Interviewer: An arginine on a strand of our target, a bacterial endonuclease, meets an acidic loop of a 63-residue minibinder. These are the sequences.

Target: MRNLQRHLAIACSMVSAAAYADNCLMECPAGVNNGKTITRSVYTLKNNATTKFADWVAYHVTTKTISGPTRKRNWKTDPSLADGNTLEPSDYKNAYATIHTDRGHQVPLASFSNTPDWAQLNFLSNITPQSSALNQGPWNKLENAVRQYVKSGHDVYVVSGPLYESYFASLPNTDKTHTIPSGYFKVIAEKSGSTVKASAFIMEQTAGRYDDYCDTEVTVNEAEQRSGIDFMPGLSVIDEPETEGTLGGLIAELGCS

Starting binder: NERKEIMKGMTPEEQMRYLAEQAKKDGEPIYDLDDDDGRVRRLNPNSSDPDGFVDVDEDDIYR

Predicted starting complex, target first:
Amino acid sequence: MRNLQRHLAIACSMVSAAAYADNCLMECPAGVNNGKTITRSVYTLKNNATTKFADWVAYHVTTKTISGPTRKRNWKTDPSLADGNTLEPSDYKNAYATIHTDRGHQVPLASFSNTPDWAQLNFLSNITPQSSALNQGPWNKLENAVRQYVKSGHDVYVVSGPLYESYFASLPNTDKTHTIPSGYFKVIAEKSGSTVKASAFIMEQTAGRYDDYCDTEVTVNEAEQRSGIDFMPGLSVIDEPETEGTLGGLIAELGCS
Amino acid sequence: NERKEIMKGMTPEEQMRYLAEQAKKDGEPIYDLDDDDGRVRRLNPNSSDPDGFVDVDEDDIYR
């Protein structure tokens, strides 16, 4: 919870931006570790103190959050987490030079550039070592496709997170235990009346810079199986596809044929 | 397709190195988004200094 101590002076106004956070479609993801869940106006995330990265992030992209100025990447340790539950900025020293990774956002900075809390996207709870080719290539292209869809008059909810399906690399300048993801999932959903459409993507750290994100589509069920996460547990069985062969309902909207 | 065949049997780290070297050989820009101060930097392709990165606008990466 944000700021209760700071707002409990006298006739405390307990209603805050965090109390209005609407980052999850109905309910937030379930089925993962007992780590700390942090809710902010720009995201909800579930940190994993063993891997040092969030197991999932959930966020809501709207016309009010996008289209702000390009924002600076001032990296900070997350003040809501105890020491050692994430990496620190110094733990990333020389990562690009050695293993060719960026400090990659789980919740994209550009998708919340028009919000007062954009700087919280640079907390290390929202960051992983992500291969530069992936981060700057198909991962970024998909995130831009989401922003373009929102700009055309839509709201979407996103759940994203790392996968740990193989060894990828280790950070060269830290003695902290951590596990770098081998890949990432991203699930994008839109609710329109009683209908929910969703598309899921899985990309590997070994992706090429010019790979087409459209070729990385998987079913929502596959992404749930591989992550161990129920992304949107508030949806009824009728509203969520059960077939393994059903690809998602937003693929054309996200720029794919 | 040919890259996927060449990368068969490589570790993920080896595959990343291979892809980076291919981008460098092809004259592709090399960007560093791991800077401690959050700067977006590009390796100057004409520099004799292998650490010769210069600041650029983030928008340049995605053009």
């Amino acid at each position: 919870m944000r700021n209760l101590q700071r707002h409990l002076a006298i006739a405390c106004s307990m209603v805050s931006a965090a109390a209005y956070a609407d980052n999850c479609l109905m309910e937030c993801p379930a089925g993962v570790n007992n780590g700390k869940t942090i809710t902010r106006s720009v995201y909800t995330l579930k940190n994993n103190a063993t891997t040092k990265f969030a197991d999932w992030v959930a966020y809501h992209v709207t016309t009010k959050t996008i289209s702000g100025p390009t924002r600076k990447r001032n990296w900070k340790t997350d003040p809501s987490l105890a020491d050692g539950n994430t990496l620190e900025p110094s733990d990333y020293k020389n990562a690009y030079a050695t293993i060719h990774t960026d400090r990659g956002h789980q919740v994209p900075l550009a998708s919340f550039s028009n919000t007062p809390d954009w700087a919280q996207l640079n907390f290390l709870s929202n960051i992983t070592p992500q291969s530069s080719a992936l981060n700057q290539g198909p991962w970024n292209k998909l995130e831009n496709a989401v922003r373009q869809y929102v700009k055309s008059g839509h709201d979407v909810y996103v759940v994203s997170g790392p996968l740990y399906e193989s060894y990828f690399a280790s950070l060269p300048n830290t003695d902290k235990t951590h596990t770098i993801p081998s890949g990432y999932f991203k699930v994008i959903a839109e609710k329109s009346g009683s209908t929910v459409k969703a598309s899921a993507f899985i990309m590997e750290q070994t992706a090429g810079r010019y790979d087409d994100y459209c070729d990385t589509e998987v079913t929502v069920n596959e992404a749930e199986q591989r992550s161990g996460i129920d992304f949107m547990p508030g949806l009824s069985v009728i509203d969520e596809p059960e077939t393994e062969g059903t690809l998602g309902g937003l693929i054309a909207e996200l720029g794919c044929s | 397709n040919e890259r996927k065949e060449i990368m068969k049997g490589m570790t993920p780290e080896e595959q990343m190195r291979y892809l980076a070297e291919q981008a460098k050989k092809d004259g592709e820009p090399i960007y560093d988004l791991d800077d401690d101060d959050g700067r977006v930097r590009r390796l100057n392709p004409n520099s004799s200094d292998p650490d010769g990165f210069v600041d650029v606008d983030e928008d340049d990466i995605y053009r």

Designer: That is target R103, which forms salt bridges with binder D34 and D36. All structures and outcomes here are inferred from computation, and none is measured. Each round is compared with the reference, the best design so far.

Interviewer: The first round is D35G/V40R/F53W, all in binder loops. D35's backbone hydrogen-bonds to target W75, V40 grazes target R73, and F53 rests on target Y96. What is the expected effect on binding?

Designer: It is expected to diminish, and no reliable pose emerges. Glycine may loosen the loop, or arginine may repel R73, but the replacements can't be separated.

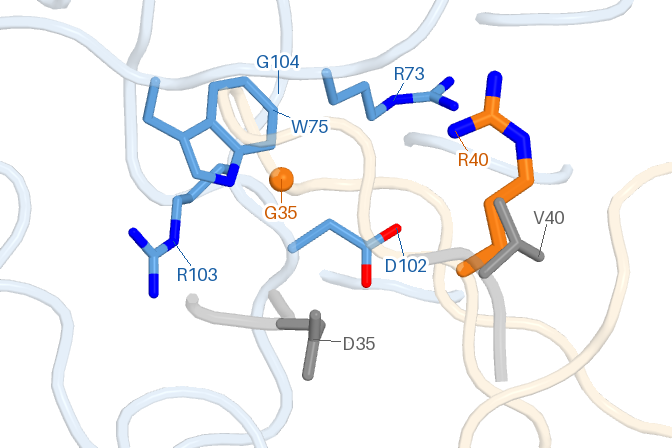
D35G and V40R near target R73, W75 and R103, with old side chains gray, new ones orange and target residues blue. Here and below, any dashes link polar atoms that lie close in one sampled model; the description keeps to bonds found in a majority of the models.

Interviewer: Next is I30V/I61F/R63W, also in loops. I30 brushes target Y96, I61 lies against target Q136, and R63 has no lasting contact. Is it worth synthesizing for tighter binding?

Designer: Probably not; predicted binding looks about the same. F61 settles on target R73, while W63 hydrogen-bonds to R73 through its backbone and leans on target Q136 and N140. V30 skims target Q136 and R209. Why the added contacts bring no gain is unclear.

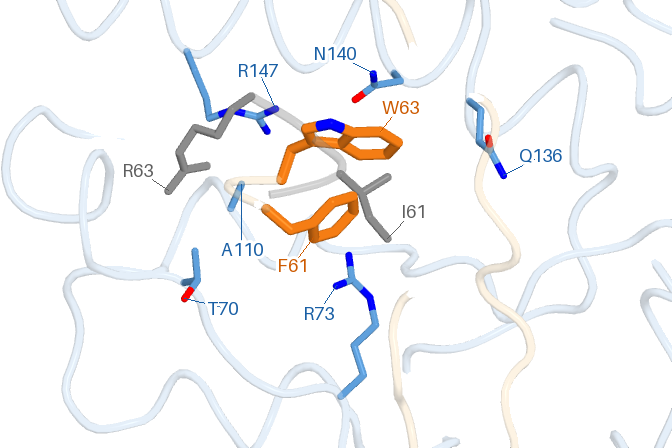
R63W and I61F with target R73, Q136 and N140.

Interviewer: Loop residue E58 touches target T70 and forms a salt bridge with target R73. What does E58D do?

Designer: Nothing notable; modelled binding holds steady. The shorter D58 hydrogen-bonds to T70 and binder D59 takes over the bridge, which may compensate. The starting design remains the reference.

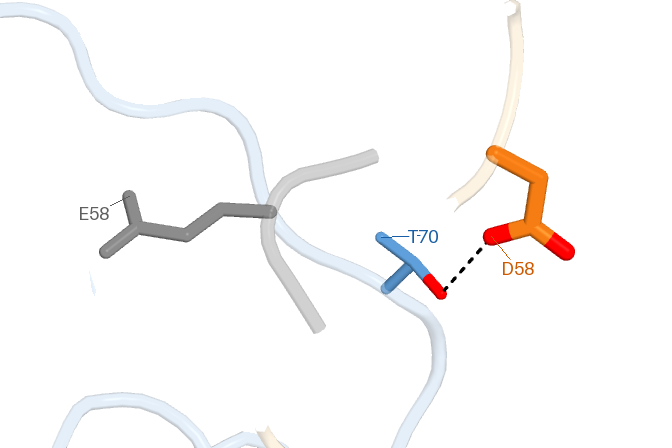
E58D beside target T70.

Interviewer: V40K changes the valine at the edge of target R73. Is that a stronger binder, a weaker one, or no change?

Designer: A weaker one, by prediction, with no dependable pose. Lysine here and arginine earlier both put positive charge near R73, so repulsion is plausible.

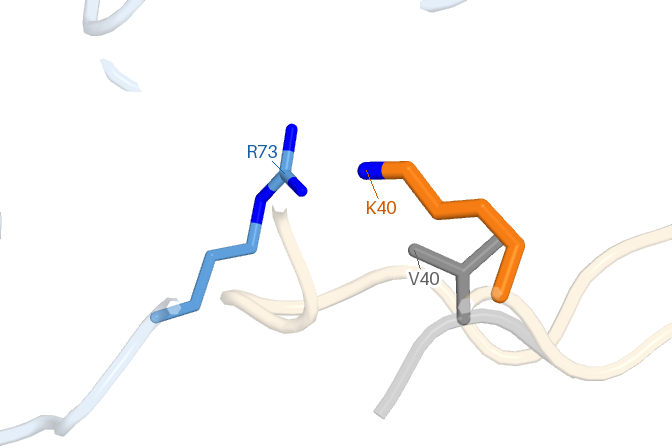
V40K beside target R73.

Interviewer: Consider M16L/E28M/E58T. M16, in the binder's second helix, sits against target H100 and F168. Loop residue E28 lies on target Y210, and E58 pairs with target R73. Does affinity go up or down?

Designer: Down, in the prediction, and the binder's placement is uncertain. Removing acids that face a target surface bearing arginines could cost attraction, though the branched leucine might also fit poorly.

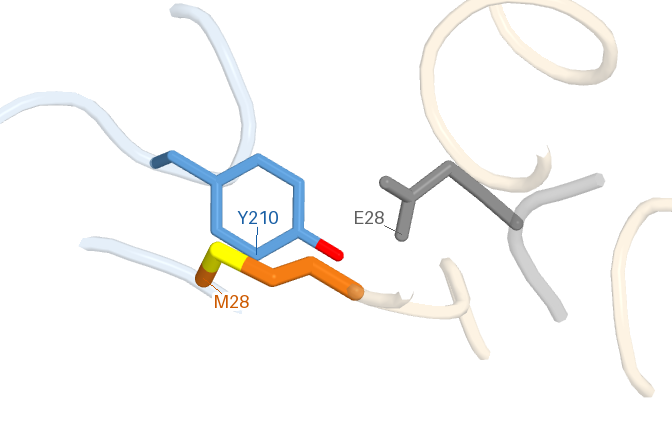
E28M beside target Y210.

Interviewer: Now D34L/D37I, in the acidic loop. Besides bridging to target R103, D34 hydrogen-bonds to the backbone of target A95 and Y96. D37 only grazes target R73 and N74. What effect do you expect?

Designer: I expect diminished binding, and there is no trustworthy pose. Leucine can supply neither the charge nor the side-chain hydrogen bonds, so D34L is the likelier cause, although it isn't tested alone.

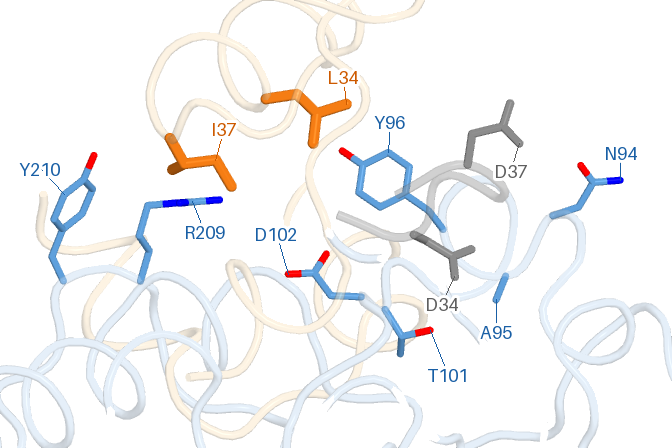
D34L and D37I with target A95, Y96 and R209.

Interviewer: In L43Y/I61F/R63W, loop residues L43 and R63 start without regular partners, and I61 touches target Q136. Is this one worth making?

Designer: Likely yes; it is predicted to bind better and becomes the reference. F61 again lies on target R73, now with a backbone hydrogen bond to target T70, and W63 repeats its contacts with R73, Q136 and N140. Flat rings can cover arginine and amide groups well. Yet the same pair brings no gain alongside I30V, and Y43 has no consistent contact, so the contacts leave the difference unexplained.

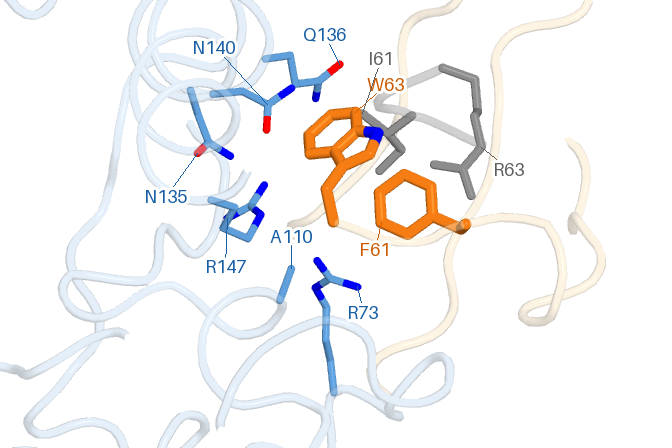
R63W and I61F with target R73, Q136 and N140.

Interviewer: In this reference, binder I30 presses on target R209. What does I30V do on its own?

Designer: It strengthens predicted binding and is kept. V30 only skims target Q136 and R209, so perhaps the smaller side chain lets the loop settle. This design differs from the second round's only by L43Y, which suggests the tyrosine helps too.

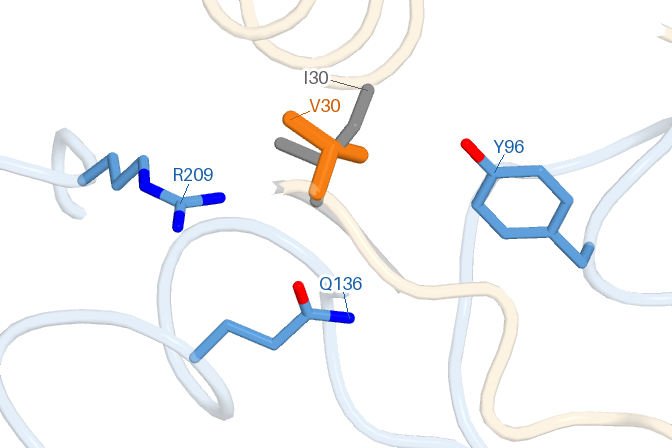
I30V among target Y96, Q136 and R209.

Interviewer: Helix residue M16 now touches target S131, F168 and T206. Which bin does M16V go in: stronger, weaker or unchanged?

Designer: Much weaker, as modelled, without a credible pose. Valine is shorter and less comfortable in a helix, which might matter in this particular sequence.

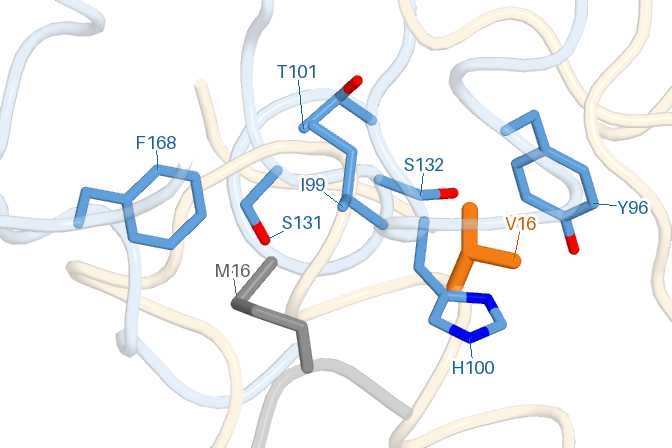
M16V near target H100, S131 and F168.

Interviewer: Take E13A/V30I/W63Q. E13, in the second helix, contacts target I99, V30 lies near target R209, and W63 covers target Q136 and N140. Which way does affinity move?

Designer: Predicted affinity goes far down, and the pose is unresolved. V30I reverses a favorable replacement, and glutamine lacks tryptophan's broad face, but any of the three could contribute.

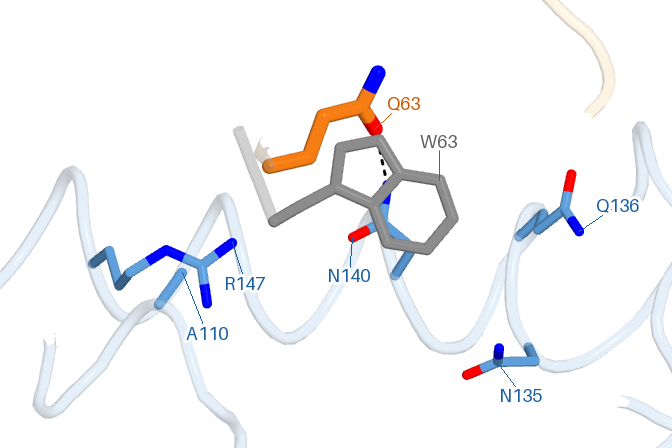
W63Q near target Q136, N140 and R147.

Interviewer: Then comes M16V/N44D/G52D. M16 still touches target S131, F168 and T206, while loop residues N44 and G52 have no stable partners. What is the expected effect?

Designer: Binding is expected to be greatly enhanced, and this becomes the reference. V16 nestles among target H100, S131, F168, Q205 and T206. Binder K24 gains a hydrogen bond to target Y96, while binder F53 leaves it. Since M16V alone fares badly, the aspartates evidently change its context. Neither holds a contact, so they may act through loop shape or overall charge.

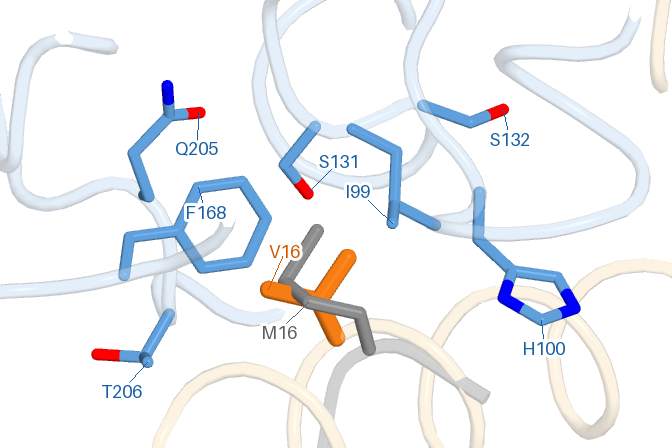
M16V among target H100, S131, F168, Q205 and T206.

Interviewer: In D37N/F53L, D37 brushes target R73 and N74, and F53 no longer has a steady partner. Would you synthesize it?

Designer: It is likely worth it, since computed binding improves, and both replacements carry forward. N37 remains marginal and L53 finds no regular partner, so the contacts don't account for the gain.

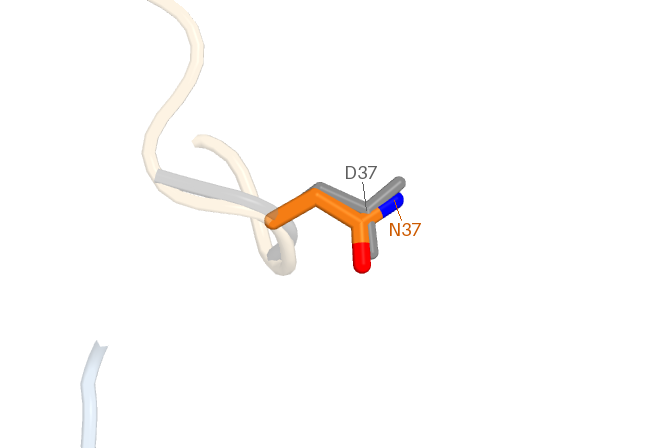
Close-up of D37N, with no target residue near enough to draw.

Interviewer: What does E13D/R17I/Y31F do? In the helix, E13 lies against target F168 and A169, and R17 against target H100. Loop residue Y31 hydrogen-bonds through its backbone to target Q136.

Designer: It sharply weakens predicted binding, leaving no convincing pose. Phenylalanine could keep a backbone bond, so I suspect the shorter helix side chains, though nothing isolates them.

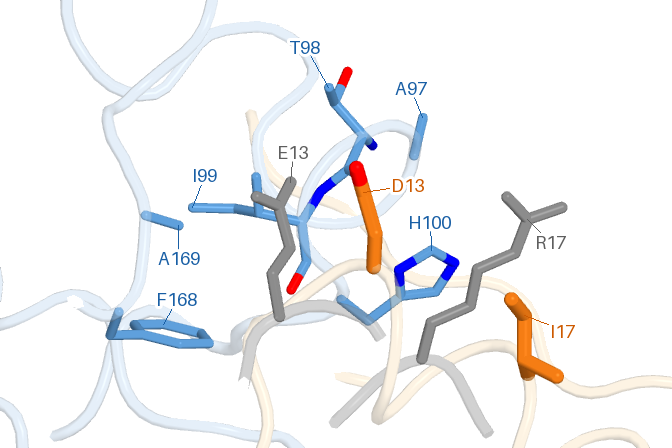
E13D and R17I near target H100, F168 and A169.

Interviewer: A20, in the same helix, sits against target H100. Is A20Q stronger, weaker or no different?

Designer: Far weaker, by prediction. The binder shifts, and Q20 holds no lasting contact. Binder E13, Q15 and V16 lose target A169, T206 and Q205 respectively. Glutamine is probably too large where the helix comes this close.

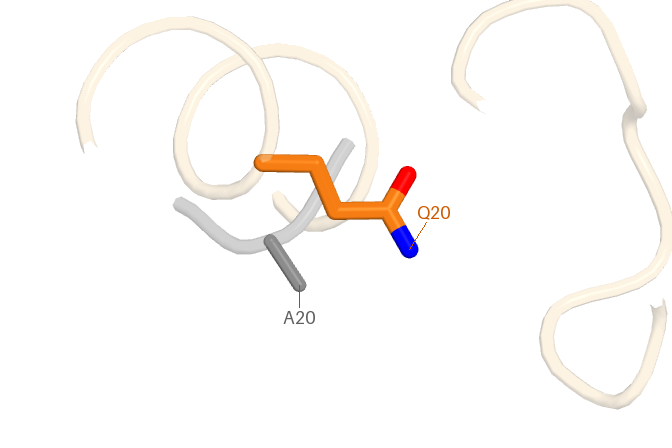
Close-up of A20Q, with no target residue near enough to draw.

Interviewer: Now K24R/Y31N/D34E. Helix residue K24 hydrogen-bonds to target Y96, Y31's backbone to target Q136, and D34 links target A95, Y96 and R103. Up or down?

Designer: Steeply down in modelled affinity, with no clear placement. Glutamate keeps the charge but reaches farther, which could spoil D34's hydrogen-bond geometry. The other replacements may share responsibility.

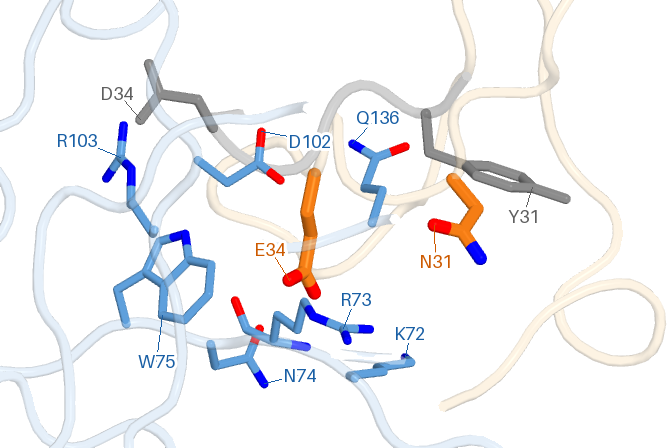
D34E and Y31N near target R103 and Q136.

Interviewer: In V16M/L33F/W63R, V16 sits by target H100 and F168, and W63 on target Q136 and N140. Loop residue L33 touches target D102 and Q136 and pairs backbones with target R103. What should I expect?

Designer: Expect greatly diminished binding and no reliable pose. Phenylalanine may crowd the backbone pairing, and two replacements from improving rounds are undone, so the cause stays ambiguous.

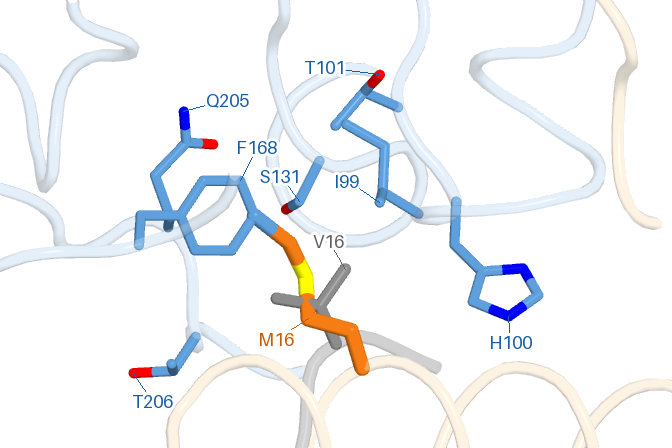
V16M among target H100, S131 and F168.

Interviewer: Is E28R/E58R/W63N worth synthesizing? E28 rests on target Y210, E58 now just grazes target T70, and W63 covers target Q136 and N140.

Designer: No, it is predicted to bind far worse, and its placement is doubtful. Turning acids into arginines may repel the target's basic residues, and the tryptophan ring is lost as well.

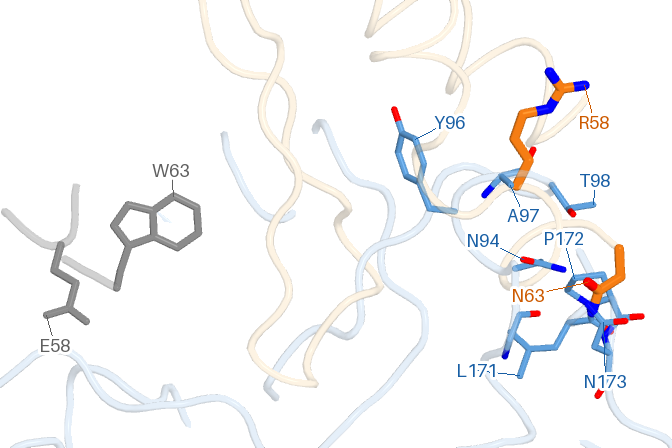
W63N and E58R, with target K93, N94 and Y96 among the residues drawn.

Interviewer: Which design is best overall?

Designer: The one from the D37N/F53L round, carrying M16V/I30V/D37N/L43Y/N44D/G52D/F53L/I61F/R63W. It is predicted to bind far better than the start, with a confidently modelled interface in which Y43 now rests on target Y96.

Final binder: NERKEIMKGMTPEEQVRYLAEQAKKDGEPVYDLDDDNGRVRRYDPNSSDPDDLVDVDEDDFYW

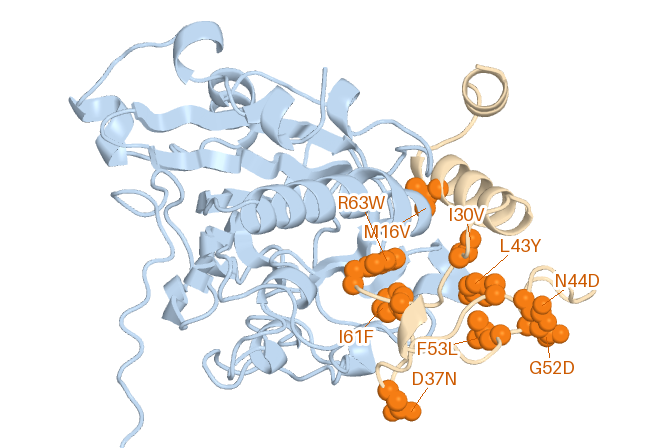
The final complex, with the target pale blue, the binder pale orange and side chains that differ from the start as orange spheres.

Interviewer: So what does this target want from a binder?

Designer: The predictions favor an acidic loop at target R103, with aspartates at binder positions 34 and 36 and L33 pairing backbones beside them. They favor a helix lying close to target H100, F168 and T206, with a small alanine at 20 and valine at 16, the latter only in the company of D44 and D52. Valine suits 30 and tyrosine suits 43. The best designs also place aromatic rings at 61 and 63, against target R73, Q136 and N140, though that pair's own contribution is never isolated.

The predictions argue against positive charge at 40 and extra bulk at 20. Replacing D34 or W63, or turning acids into arginines, also looks unfavorable, but that evidence comes only from combined replacements.